The binder covers a mostly helical surface on an HdeA/HdeB family protein from Pontixanthobacter, where aromatic and aliphatic side chains lie among acidic ones beside an acidic loop. The binder, a 68-residue miniprotein, meets it with its second and third helices.

Target sequence: MLNTFKYLPLVVAAAFAVPAAAQSDEEIYEGGVNCGALHSYISGALQDADEQAAGQAFESATRFFMLALVRNEETAENDMQKIVDSLIERIEGMESDTEIEEFIAAGIKRCEAFRESVAEEYDAIEFEDEAQEEPQAEE

Starting binder: MSELEEFLKFILEFSEGSKTMRKQALKMAKSIEKEDNPELKYRLFRILKAQYKIIRKAFKETKKRRKK

The predicted pose of the binder on its target:
């Protein structure tokens, strides 16, 4: 029975429950949903300010999300939605743009550490083969 | 009807927003369409649609808050 895996993380009460050195499937799932949610928020926030950065954030969020999806397809969408809602609520309680920027920057820094700790899988997940590297140069 | 066609219709309903975001979503949708497993393909399109909605929700809430 212990296939509990489901830590429906109330983790959003803390800043971001992103493991700095994820080793288990559970840790990778949690980093994936939290970092996917953060980058989805960033993409939405940048839509009018920097379209290119918003697009990059969308791609990052999708990659993080896929790390979680392969570990639990049934909960990942719902968990990401809950985390985004909590991010919005937390940021709504902040009074200054500086406080918001520092909060987001800290989250990004933790997600970068998480990404590095799972770099082999993160970089190898090519949704498909659209990694664009079509080494066709042979003739 | 295919999941790609449903996603394209969904994207047309959200014609507002960034062209870059739509281009990235469509790029992902094209990759997903190549998936041979129909159940996995369906789940991936569902997730892509949900992700797009989340991004738009964050966009709207961010603009609303900046009025303060």
């Amino acid at each position: 029975m212990l296939n509990t895996f489901k830590y429906l993380p109330l983790v959003v009460a803390a800043a971001f429950a992103v493991p700095a050195a994820a080793q288990s499937d559970e840790e990778i799932y949690e980093g994936g949903v939290n970092c996917g949610a953060l980058h989805s928020y960033i993409s939405g926030a940048l839509q009018d300010a920097d379209e290119q950065a918003a697009g990059q954030a969308f791609e990052s969020a999708t990659r993080f999300f896929m790390l979680a999806l392969v570990r639990n397809e049934e909960t990942a969408e719902n968990d990401m939605q809950k985390i985004v809602d909590s991010l919005i609520e937390r940021i709504e309680g902040m009074e200054s743009d500086t406080e918001i920027e520092e909060f987001i920057a800290a989250g990004i820094k933790r997600c970068e550490a998480f990404r590095e700790s799972v770099a082999e899988e993160y970089d190898a997940i090519e949704f498909e083969d659209e990694a664009q590297e079509e080494p066709q140069a042979e003739e | 009807m295919s999941e790609l066609e449903e996603f394209l219709k969904f994207i047309l309903e959200f014609s507002e927003g960034s062209k870059t975001m739509r281009k990235q979503a469509l790029k992902m949708a094209k990759s997903i369409e190549k998936e041979d497993n129909p159940e996995l393909k369906y789940r991936l399109f569902r997730i892509l649609k949900a992700q797009y909605k989340i991004i738009r929700k964050a966009f709207k809430e961010t603009k609303k808050r900046r009025k303060k």

All structures and binding outcomes here are computer predictions, not measurements. Each step tests a substitution in the binder against the reference, the best design so far.

The first step, K27N, replaces a second-helix lysine that grazes the target's Glu59. Predicted binding is looser than for the reference, the starting design. The variant has no reliable pose, so one can only infer that positive charge helps near this acidic surface.

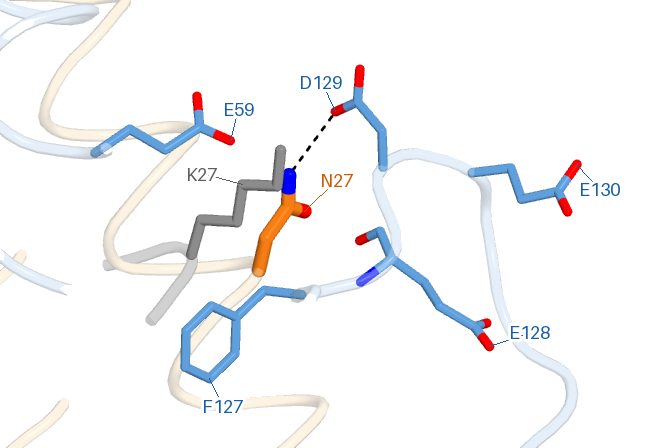
K27N near the target's Glu59 and Phe127 to Glu130, with the old side chain gray, the new one orange and target residues blue. Only one of the repeated predictions is pictured each time, with dashes for its possible hydrogen bonds; the discussion ignores those that don't recur across predictions.

I47V shortens a third-helix isoleucine resting on the target's Phe65 and Leu69. The variant's predicted binding parallels the reference, which stays. Valine keeps Phe65, while the binder's Arg43 takes up Leu69, perhaps compensating for the missing carbon.

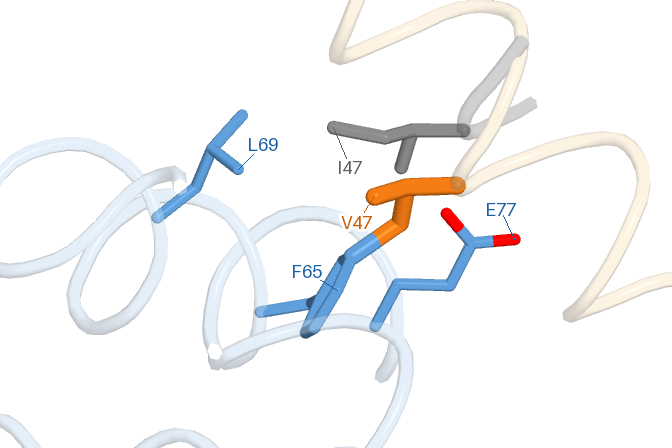
I47V with the target's Phe65, Leu69 and Glu77.

M21I alters a second-helix methionine lying against the target's Gln47. The computed effect is neutral, and methionine stays. Isoleucine keeps Gln47 and adds the target's Ala54, suggesting that either nonpolar shape serves.

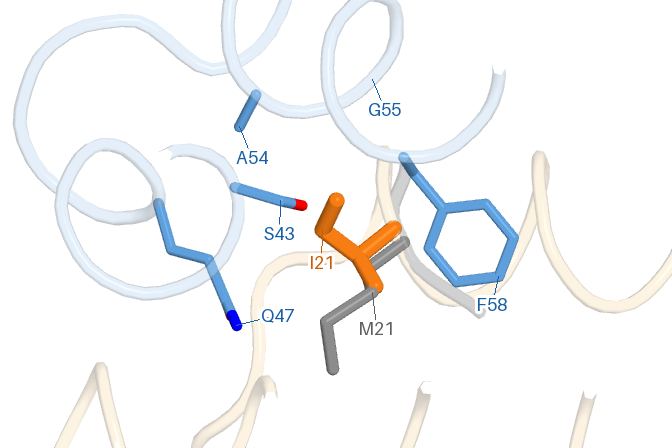
M21I with the target's Gln47, Ala54 and Phe58.

Q51A trims a third-helix glutamine that contacts the target's Phe58 and hydrogen-bonds to its Thr62. With it, the design becomes a far tighter binder in the model, and the new reference. Alanine meets the target's Phe65, and the binder's Ile47 gains the target's Thr62 and Met80. A small, helix-favoring residue probably lets the nonpolar faces fit together better, outweighing the lost hydrogen bond.

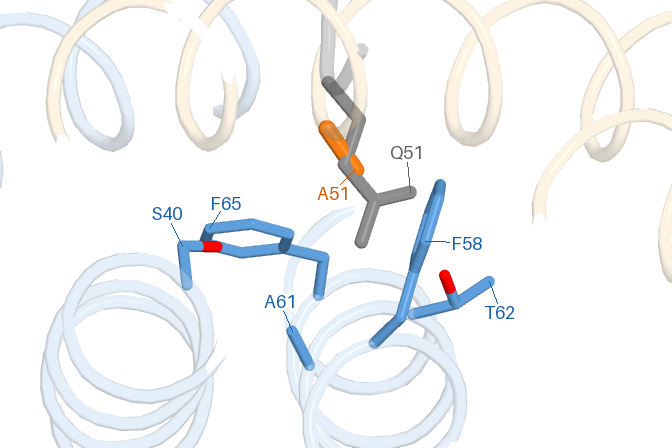
Q51A with the target's Phe58, Thr62 and Phe65.

I47M changes the isoleucine now nestled among the target's Thr62, Phe65, Met66, Leu69 and Met80. It produces looser predicted binding than the reference. Methionine misses Leu69 and Met80, and the binder's Ala51 loses Phe65. A compact, branched side chain seems to suit this hollow better than a flexible one.

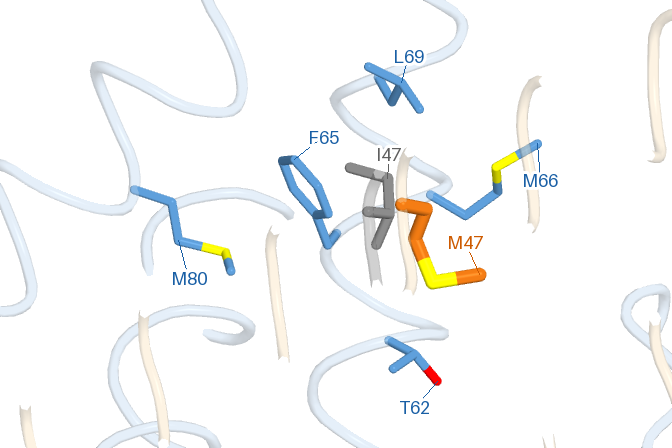
I47M with the target's Phe65, Met66, Leu69 and Met80.

F59A removes a third-helix ring lying across the target's Gly44, Gln47 and Asp48. In predicted binding the variant outperforms the reference and replaces it, carrying Q51A along. Alanine touches only Gly44, while the binder's Lys63 gains a salt bridge to Asp48. The ring may have been crowding a polar patch better served by a charged partner.

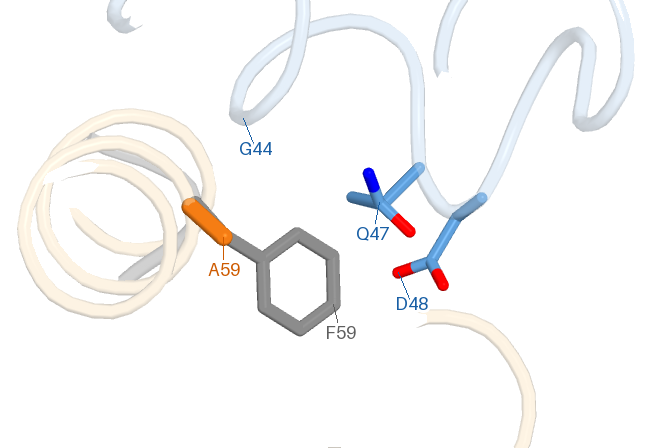
F59A with the target's Gly44, Gln47 and Asp48.

M28I replaces a second-helix methionine spanning the target's Phe58, Glu59 and Phe127. The prediction is strongly unfavorable. Isoleucine loses Phe127, and the binder's Arg46 loses its bonds to the target's Glu73. Methionine's length is probably needed to bridge helix and loop.

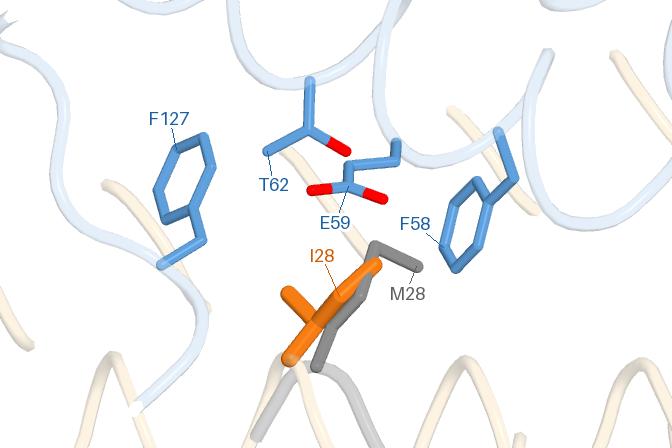
M28I with the target's Phe58, Glu59 and Phe127.

A58G strips the methyl group from a third-helix alanine set against the target's Tyr41. The design becomes a far weaker binder in the model. Glycine only brushes the target's Tyr41, Gly44 and Ala45, and likely sacrifices both packing and helix stability.

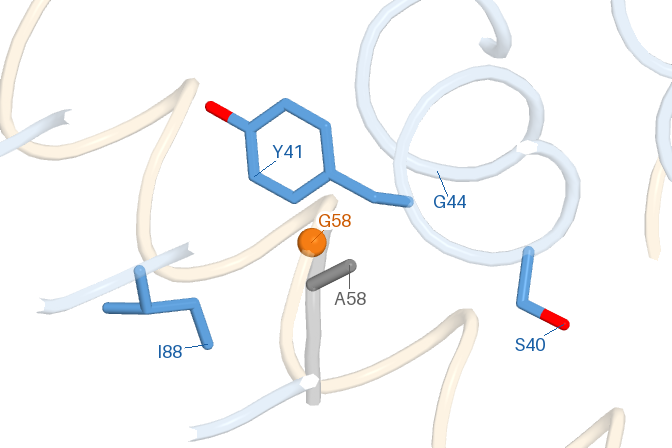
A58G with the target's Tyr41, Gly44 and Ile88.

I47M returns, now alongside F59A, with the isoleucine still contacting the target's Thr62, Phe65, Met66, Leu69 and Met80. Predicted binding is far looser. No dependable pose emerges to explain it, though the direction matches the earlier methionine result.

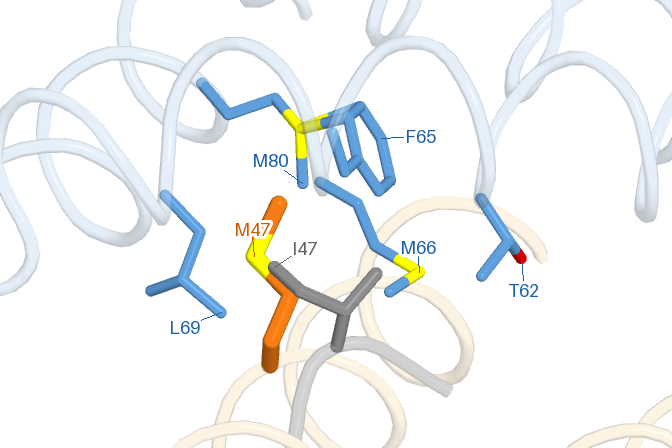
I47M with the target's Thr62, Phe65, Met66, Leu69 and Met80.

L44M swaps a third-helix leucine that leans on the target's Met66. The variant's computed binding underperforms the reference. Methionine adds the target's Phe127, but the binder's Arg43 loses Met66, and its Gln24 loses hydrogen bonds to the target's Gln47 and Glu51 backbone. The longer side chain may disturb how the helices sit.

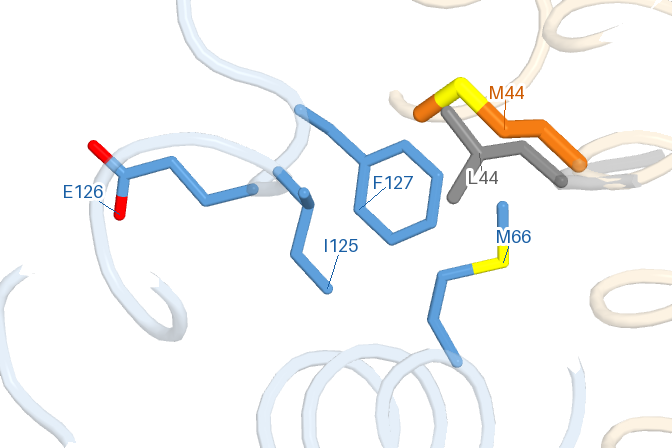
L44M with the target's Met66, Ile125 and Phe127.

I54T puts a polar group where a third-helix isoleucine contacts the target's Phe65, Met80, Gln81 and Val84. The modelled effect is strongly unfavorable. The binder shifts, and threonine trades Gln81 and Val84 for the target's Glu77. This largely nonpolar patch probably needs the larger hydrocarbon.

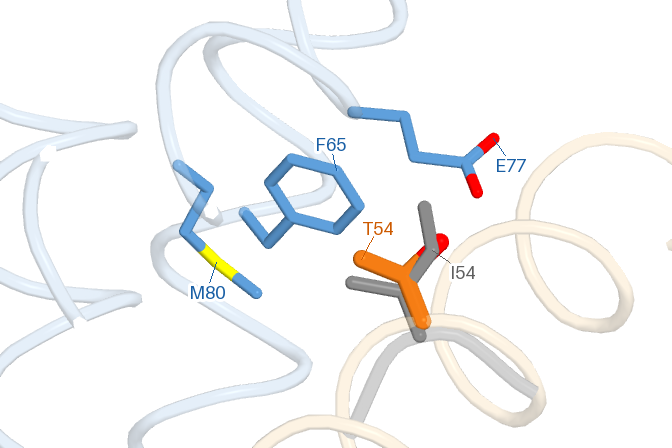
I54T, with the old binder laid onto the new pose, beside the target's Phe65, Glu77 and Met80.

T62A shrinks a third-helix threonine resting on the target's Ala45. The design becomes a far weaker binder by prediction. Alanine touches the target's Tyr41, Gly44 and Ala45, but the pose moves and the binder's Met21 leaves the target's Gln47. Threonine's bulk may help hold the helix in register.

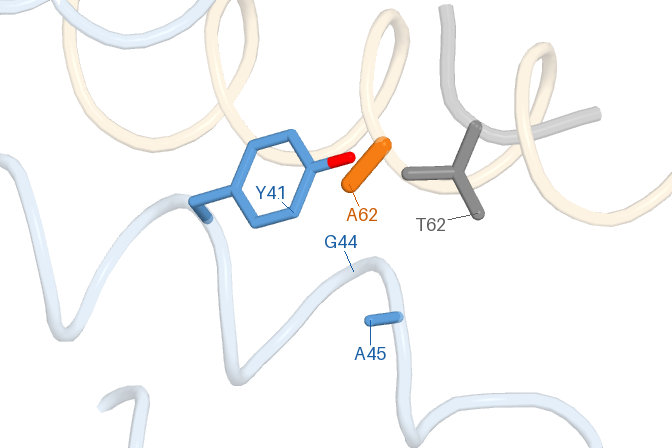
T62A with the target's Tyr41, Gly44 and Ala45.

I32Y enlarges a second-helix isoleucine that touches the target's Phe127. It produces far looser predicted binding. Tyrosine finds no lasting partner on the target, and the binder's Ala25 loses the target's Phe58, suggesting that the ring cannot fit isoleucine's place.

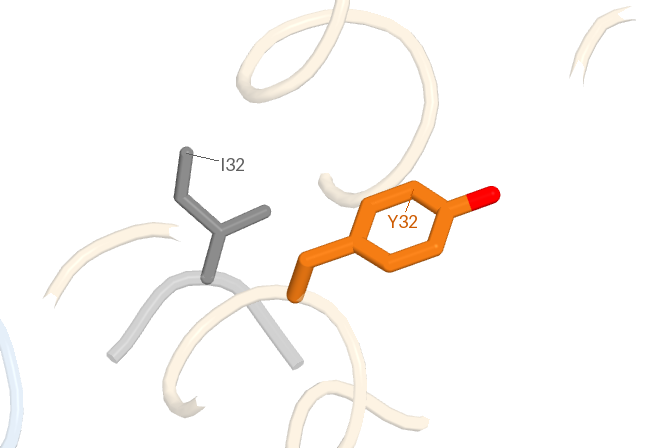
I32Y, with the old binder laid onto the new pose and no target residue near enough to draw.

I55P replaces a third-helix isoleucine bearing on the target's Ser40, Ser43 and Phe58. In predicted binding the variant falls far below the reference. The pose shifts, bringing proline against the target's Phe58, Phe65 and Met80. Lacking a backbone amide hydrogen, proline probably distorts the main binding helix.

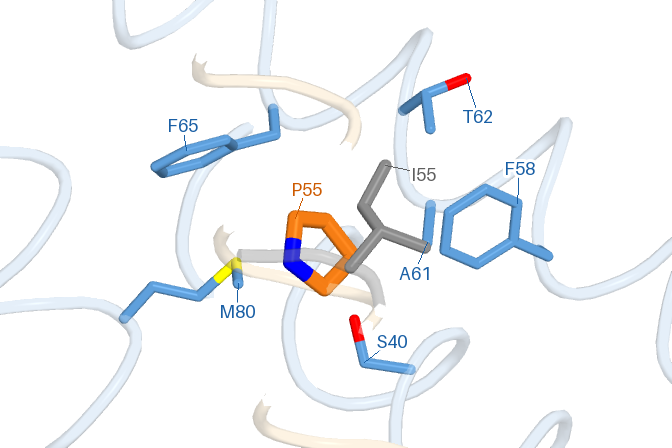
I55P, with the old binder laid onto the new pose, beside the target's Ser40, Phe58, Phe65 and Met80.

L40I changes the branching of a third-helix leucine that just reaches the target's Met66. The prediction is strongly unfavorable. Isoleucine makes no stable target contact, and the binder's Arg43 loses the target's Met66 and Leu69. Branching next to the backbone may unsettle this stretch of helix.

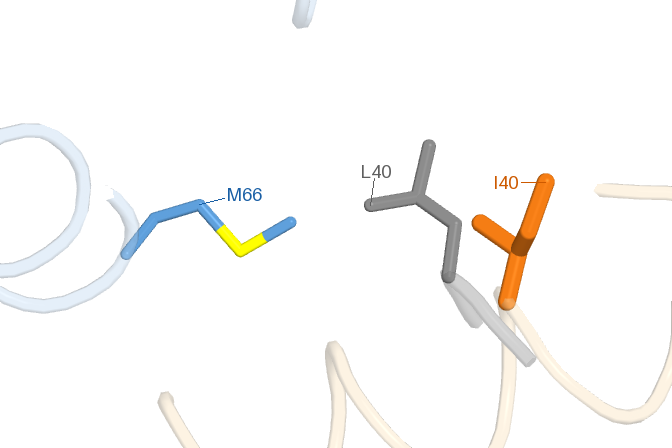
L40I with the target's Met66.

R65K replaces an arginine, late in the third helix, that hydrogen-bonds to the backbone of the target's Met94 and lies against its Ile100. The design becomes a far weaker binder in the model. Lysine gives up both for the target's Glu92. Since the charge is unchanged, arginine's reach and guanidinium group are probably what count.

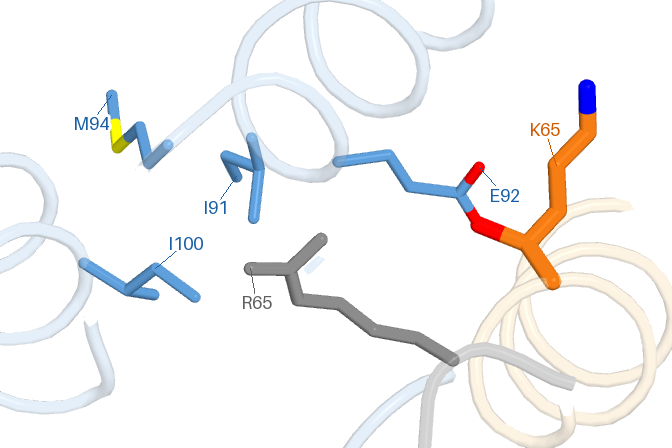
R65K with the target's Glu92, Met94 and Ile100.

R43A truncates a third-helix arginine that lies along the target's Met66 and Leu69 and forms a salt bridge with its Glu73. Predicted binding is far looser. Alanine merely skims Leu69, so the cost likely reflects losing both nonpolar contact and charge pairing.

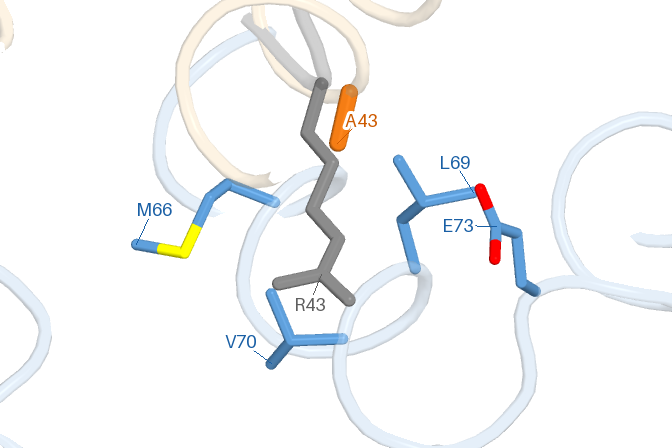
R43A with the target's Met66, Leu69 and Glu73.

L44Y revisits the leucine on the target's Met66. The variant's computed binding falls far short of the reference. Tyrosine adds the target's Ile125, yet the binder's Gln24 loses its hydrogen bonds. Many unrelated substitutions share that loss, so it explains little, but both replacements here suggest that reaching beyond leucine does not pay.

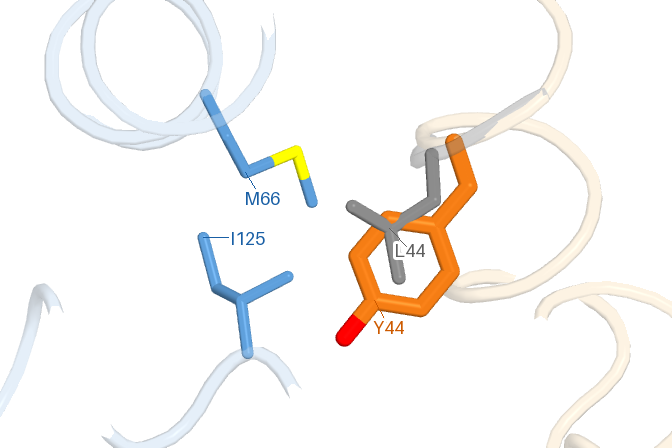
L44Y with the target's Met66 and Ile125.

The best design overall is Q51A/F59A, with a confidently modelled interface and far better predicted binding than the start.

Final binder: MSELEEFLKFILEFSEGSKTMRKQALKMAKSIEKEDNPELKYRLFRILKAAYKIIRKAAKETKKRRKK

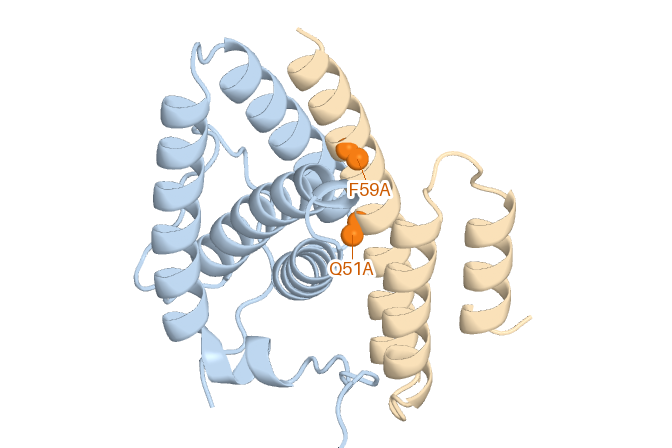
The final complex, with the target pale blue, the binder pale orange and the side chains that differ from the start as orange spheres.

Against this target, the predictions favor a closely fitted nonpolar center. The binder's Ile47 and Ile54 cover the patch around the target's Phe65 and Met80, and its Ile55 meets the target's Phe58; valine at position 47 is tolerated in the starting design. Binder positions 51 and 59 do better with alanine than with their larger originals, although shrinking Ala58 or Thr62 is costly. The binder's Met28 and Ile32 supply the length and shape to engage the target's Phe127, and leucine is preferred at binder positions 40 and 44, beside the target's Met66.

Around this center, the predictions favor long, basic side chains: the binder's Arg43 at the target's Glu73, its Arg65 at the target's Met94 backbone and, less certainly, its Lys27 by the acidic loop. They argue against glycine or proline in the binding helix, a small polar residue at binder position 54, methionine at 44 or 47, and tyrosine at 32 or 44.